The target is a cupin domain-containing protein from Caulobacter.

Target sequence: MRRPRLWTLATLCLAASACAPPAAKAPQVAAGPGQCGGSVIPPQVRLTPAEIAALPSSGKPGGVQTTVLYGDPGQPGLYTAMLAIPAGFVLAAHTHEDTRTTTVVSGTWSIGYGRKFDVAQTKALPPGSLYSEPKTVAHFGTAKDGPVVLYVTGCGPSNTVFVDPPAPPASR

Starting minibinder sequence: MSEQEENIESFLLQLYYLGFTPEEKEKFRELFKKYPGVDKKELQKEAKEIAKDPDFEKSLKEAEEYLKKRFGK

Co-folded model of the target and the binder:
Amino acid sequence: MRRPRLWTLATLCLAASACAPPAAKAPQVAAGPGQCGGSVIPPQVRLTPAEIAALPSSGKPGGVQTTVLYGDPGQPGLYTAMLAIPAGFVLAAHTHEDTRTTTVVSGTWSIGYGRKFDVAQTKALPPGSLYSEPKTVAHFGTAKDGPVVLYVTGCGPSNTVFVDPPAPPASR
Amino acid sequence: MSEQEENIESFLLQLYYLGFTPEEKEKFRELFKKYPGVDKKELQKEAKEIAKDPDFEKSLKEAEEYLKKRFGK
């Protein structure tokens, strides 16, 4: 026997998930690097698309409409926001102070990485696609193929900093 | 382009994201050009405040009042 007894204890914990009573008690292991460490845990949510459509959104007509689905992007902690992006919108190169992941819910989002908008460097992402926005990594995008809905999840506080002023020339 | 002009254009990209019109963005450009002491951090803070409730009349008025208080005579 060259396996420590710790290995057998770990196996016991794994084997219990289907056949044993719930192991109610042990405190969860503290979050490692990359977990969102906000001290306030938002309430549970389960939202249908109809319920989401009834939530308040921010943004002027013709701009990106933002709906907070979970947490608060302005505060420490996990958040998810919905972005409704108008057809033809060009999002110049920018960064966020948090790492985010983004799911394409509807439409085709053309997204690239870099400090200067370049449509030739974009990849068209249809519904069901996912991409990452690593902290401080510049990226850009366009809804050139019609309106887009994105779900963005990150670890607040978040921000948006444009890093290519002047903006890339508008499509001429 | 000067650093001030670059910072203003970056701020105006945040207003474009929120749906401000070209005419509305020109009013903000004219306003911030009057105050050469405004730096990138202040413009980022202003954009964040506008994003909470993006309304042209309110946001322009509040920005002007802030700038007069901070940099005015």

Every structure and outcome here is a computer prediction, not a laboratory measurement.

The first candidate makes the edit F56→V in the binder's fourth helix, and it is predicted to bind better. Both side chains only graze target K60, and binder Y17 loses its contact with target F89, so the contacts do not explain the gain. This becomes the current lead.

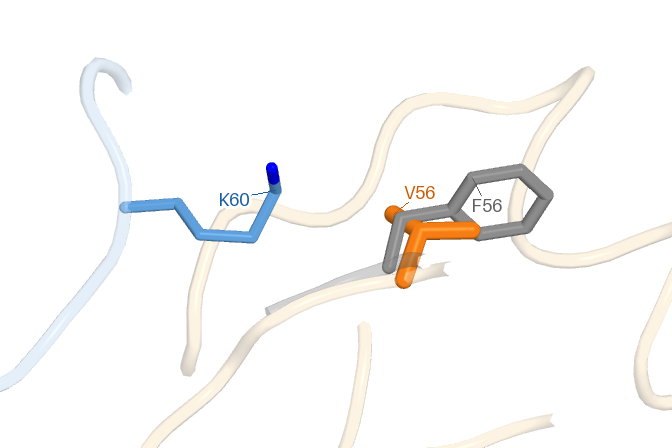
F56→V beside target K60, with the old side chain gray, the new one orange and target residues blue. Each close-up shows one of several predicted models, with close polar atoms joined by dashes; the text goes by what most predictions agree on, which may be fewer bonds.

With S10→N in the first helix, the modelled interaction is about unchanged. Serine hydrogen-bonds to the backbone of target F162, whereas asparagine rests against that residue, and binder E6 gains a contact with target P165. These changes may cancel out. The edit is not kept.

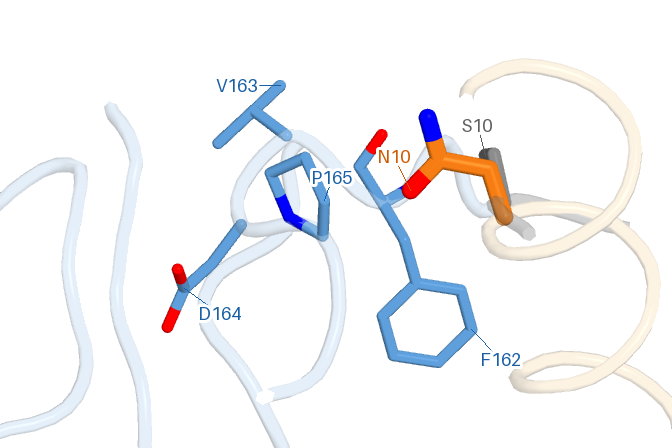
S10→N beside target F162 to P165.

Next come Y16→F in the first helix, F20→Y in the following loop and E24→A in the second helix. Predicted binding is far worse, and the model cannot place the binder reliably. In the current lead, Y16 touches target F89 and hydrogen-bonds to the backbone of V90, while F20 lies against target K60 and E24 forms a salt bridge with it. Removing a hydroxyl and a charge could cost both polar links, but no edit is tested alone.

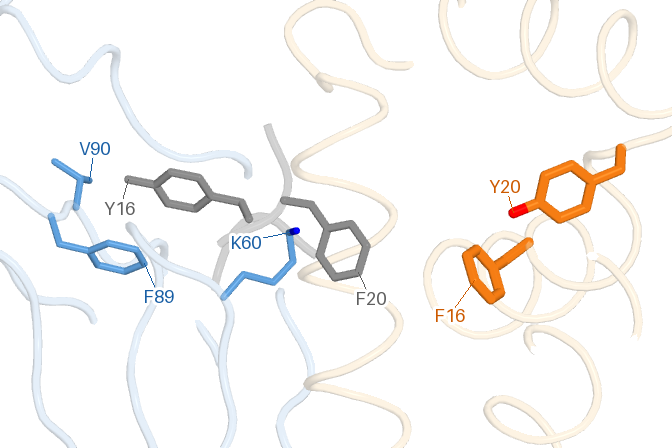
Y16→F and F20→Y overlaid on the earlier pose, near target K60, F89 and V90.

A candidate combining Y16→D, F32→L in the second helix and the reversion V56→F is predicted to bind better. The short aspartate only brushes target G63, F89 and V90, and neither L32 nor F56 makes steady contact. The gain has no evident source, though tyrosine's interactions at 16 are clearly dispensable here. All three edits enter the current lead.

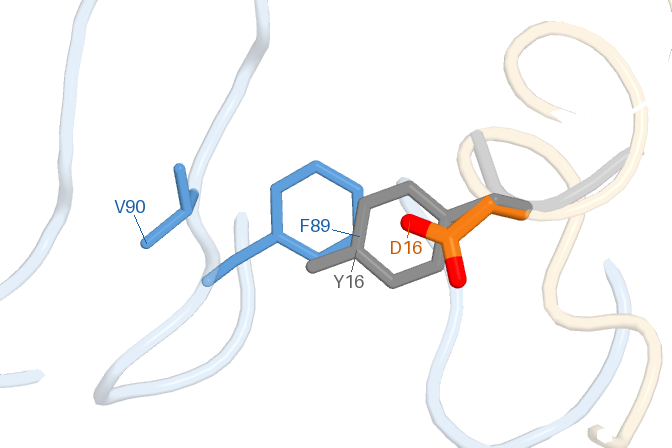
Y16→D beside target F89 and V90.

Pairing S10→G with Y17→R, both in the first helix, makes the modelled interaction far weaker, leaving no dependable pose. Y17 had shared a backbone hydrogen bond with target V64 and nestled among V64, L91 and F162. Arginine's charge probably suits that greasy patch poorly, while glycine gives up serine's hydrogen bond and may loosen the helix.

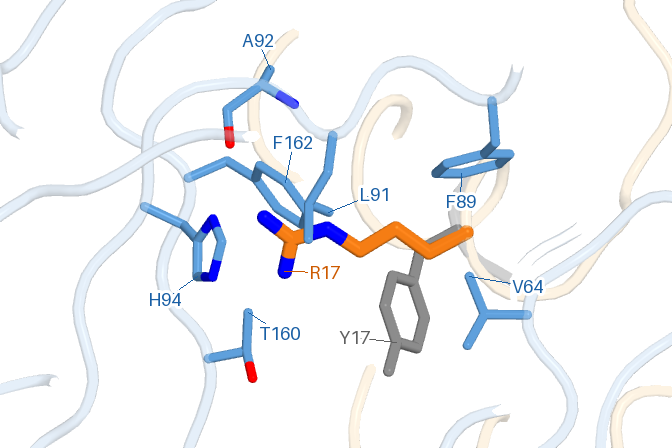
Y17→R overlaid on the earlier pose, near target V64, F89, L91 and F162.

On its own, E9→W in the first helix is predicted to bind far worse, with the binder's placement uncertain. The glutamate only skims target P166, so there is little contact to lose. A bulky indole may fit badly beside this proline-rich loop, or the helix may benefit from glutamate's charge.

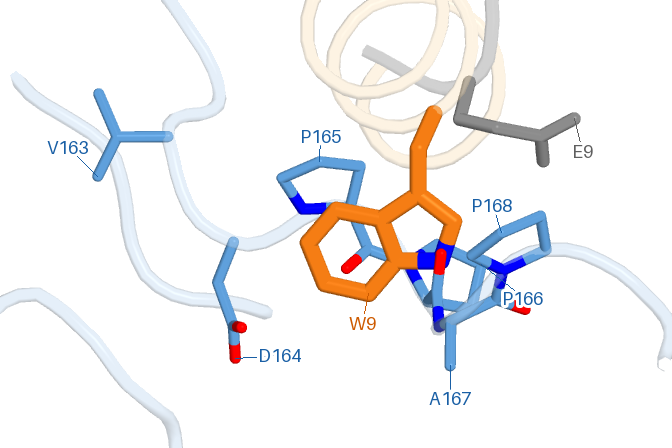
E9→W overlaid on the earlier pose, beside target V163 to P168.

The modelled interaction gets weaker with Q44→R and K45→V in the third helix. Arginine leans more fully on target V161 than glutamine does, and position 45 has no steady contact either way. Added contact is thus no guarantee of improvement; valine's low helix propensity is one possible cost.

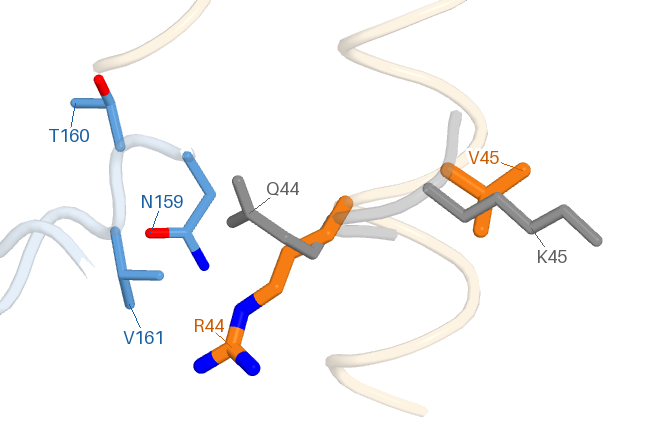
Q44→R and K45→V near target N159, T160 and V161.

D16→N, together with A47→V and K48→E in the third helix, gives far worse predicted binding. Asparagine keeps aspartate's light contacts, and position 47 stays off the target. K48, however, had hydrogen-bonded to the backbone of target S158 and touched N159, whereas glutamate merely grazes S58 and cannot donate that bond. The binder shifts, and its P54 leaves target G59 and K60. The charge reversal is a plausible cause, but is not isolated.

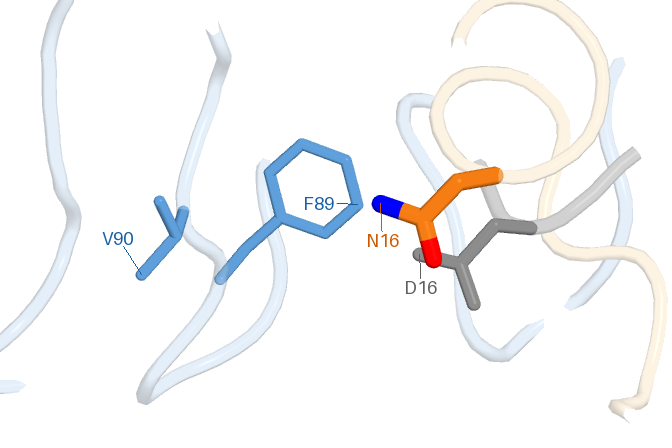
D16→N near target F89 and V90, with the old binder overlaid on the new pose.

Another candidate joins E9→W to the loop edits G19→L and F20→H. It is predicted to bind far worse and has no trustworthy pose. G19 had sat lightly against target K60 to G63, where leucine might crowd the backbone, and histidine is more polar than the phenylalanine that met K60. Since E9→W is damaging alone, the loop edits cannot be judged.

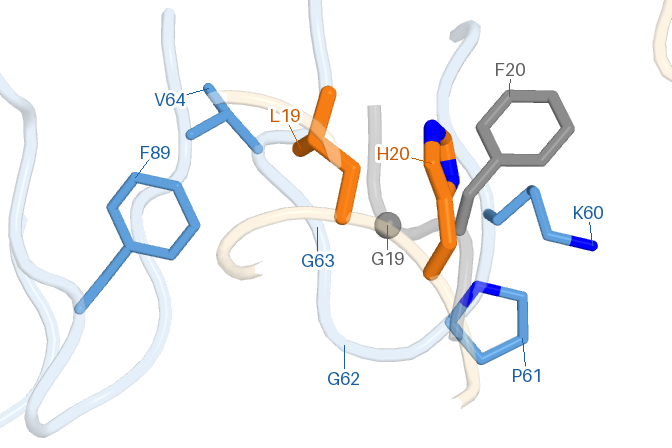
F20→H and G19→L overlaid on the earlier pose, near target K60 to V64 and F89.

Combining D16→N, L18→Y at the end of the first helix and F20→A greatly weakens the modelled interaction. The pose moves, and N16 no longer reaches target V90. Position 18 keeps its hydrogen bond to target K60, which uses only backbone atoms. Alanine loses the ring's contact with K60, perhaps because it is too short to cover the lysine's hydrocarbon stem.

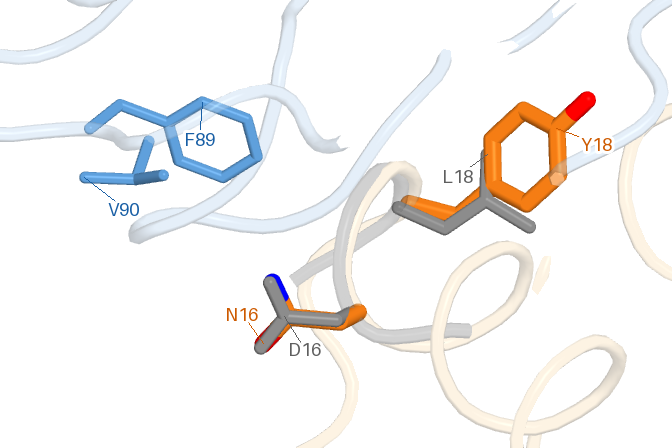
L18→Y and D16→N, with target F89 and V90.

With Q14→M and L18→F in the first helix and P54→G in a later loop, predicted binding is far worse. Methionine touches target T160 and F162 but cannot reproduce glutamine's hydrogen bond to the T160 backbone. F18 retains the backbone link to target K60, while glycine loses proline's contacts with G59 and K60 and adds flexibility. Either loss could matter.

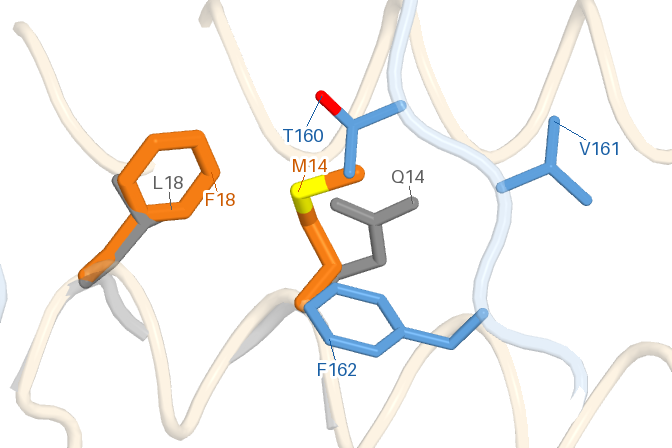
Q14→M and L18→F, with target T160, V161 and F162.

The modelled interaction becomes far weaker when E5→L and E6→W, early in the first helix, accompany G19→L. No reliable pose emerges. E5 had no steady contact, and E6 only brushed target P165. Crowding of the target's K60 to G63 loop by leucine is again conceivable, but so is a penalty for making two charged residues hydrophobic.

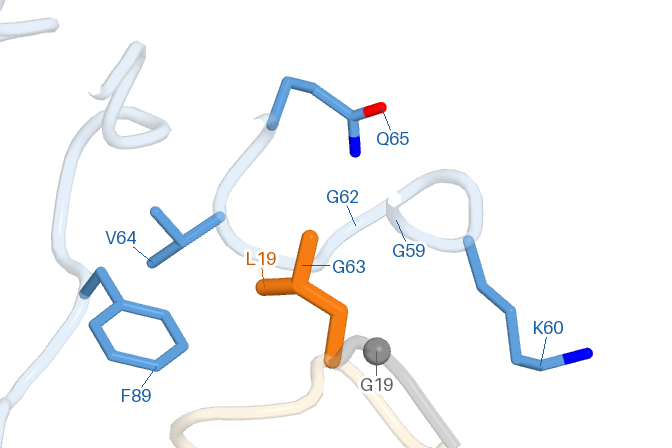
G19→L overlaid on the earlier pose, near target G59, K60 and G62 to Q65.

The candidate carrying Y17→L, F20→Y and E24→D is predicted to bind far worse, and its position is unresolved. Leucine is hydrophobic but may not fill tyrosine's place among target V64, L91 and F162. Around target K60, tyrosine adds a hydroxyl to the contacting ring, and aspartate keeps the charge with less reach. Their separate effects are unknown.

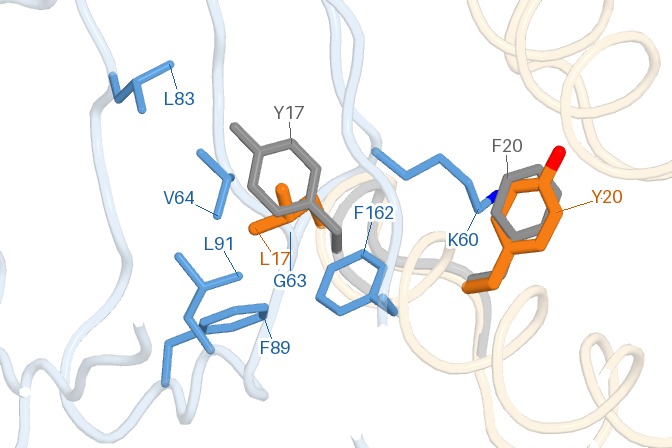
Y17→L and F20→Y overlaid on the earlier pose, near target K60, V64, F89, L91 and F162.

E9→K with F20→S leaves the modelled interaction far weaker. Lysine settles against target P165, and binder F56 now meets target K60. Yet serine loses the ring's contact with K60, and the salt bridge from the unedited E24 disappears. This suggests that F20 helps position the lysine for its charged partner, although E9→K may contribute.

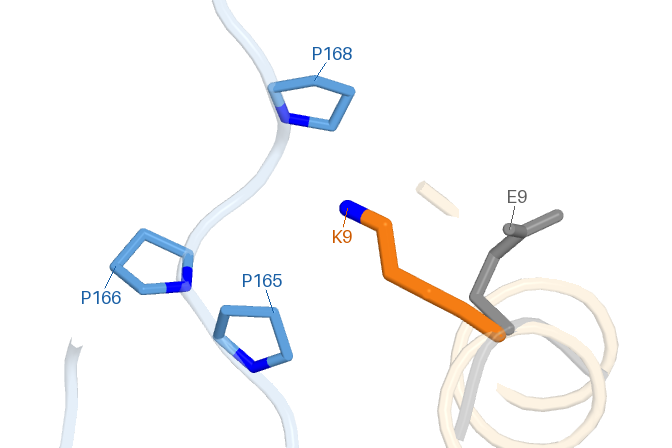
E9→K near target P165, P166 and P168, with the old binder overlaid on the new pose.

S10→N returns alongside K25→R in the second helix, and this candidate is predicted to bind better. Asparagine now preserves the hydrogen bond to the target F162 backbone while also touching F162 and P165. R25, like the lysine, makes no steady contact. Binder Y17 trades target F162 for F89, and binder R29 reaches target P169. Because S10→N was neutral in an earlier background, it cannot take sole credit. Both edits join the current lead.

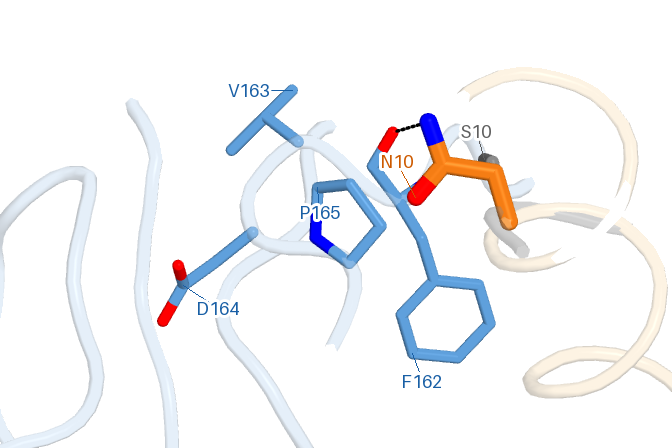
S10→N beside target F162 to P165.

After the single edit E24→Y, predicted binding is far worse. The salt bridge to target K60 vanishes, and tyrosine finds no steady partner. Binder F20 loses K60 too, while Y17 leaves target F89 and P54 leaves target G59. New links to K60 from binder F56 and the P54 backbone do not compensate, suggesting that the charge pair organizes this region.

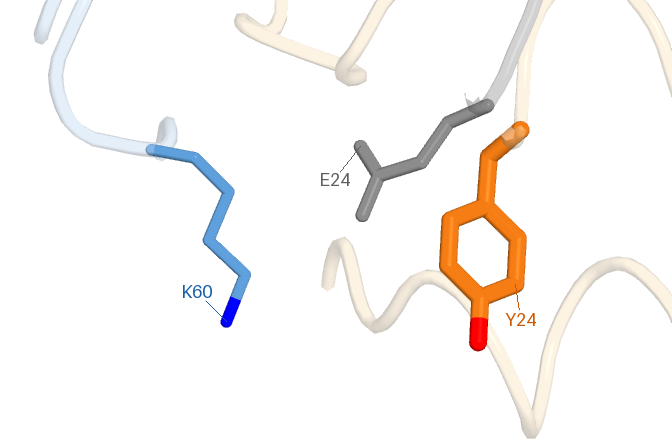
E24→Y beside target K60.

The best design overall carries S10→N, Y16→D, K25→R and F32→L. It is predicted to bind far better than the start, with a confidently modelled interface.

Final sequence: MSEQEENIENFLLQLDYLGFTPEEREKFRELLKKYPGVDKKELQKEAKEIAKDPDFEKSLKEAEEYLKKRFGK

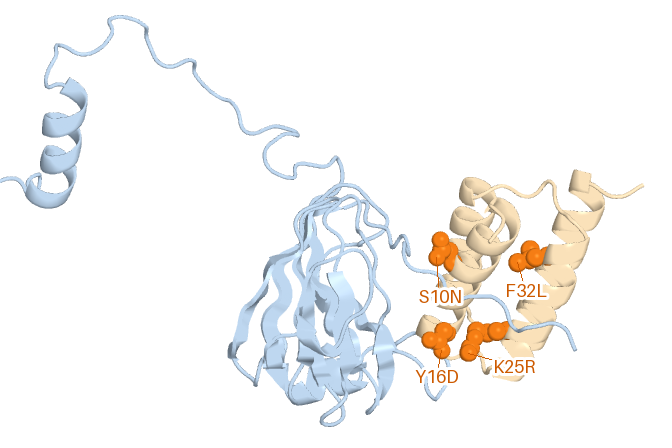
The final complex, with the target pale blue, the binder pale orange and side chains that differ from the start as orange spheres.

The predictions favor a binder that holds target K60 in several ways: a glutamate at 24 for the salt bridge, a phenylalanine at 20 and a proline at 54 against it, and a backbone hydrogen bond from 18. Along the first helix, they favor an aromatic Y17 against target V64, F89 and L91, and a hydrophobic L13 against target A92, F162 and P166. Polar N10 and Q14 supply hydrogen bonds to the backbones of target F162 and T160, while position 16 needs no large ring.

The clearest things to avoid are tryptophan at 9 and tyrosine at 24, each of which sharply weakens predicted binding alone. Combined edits also argue, less firmly, against shrinking F20, enlarging G19, replacing Y17 or reversing the charge of K48.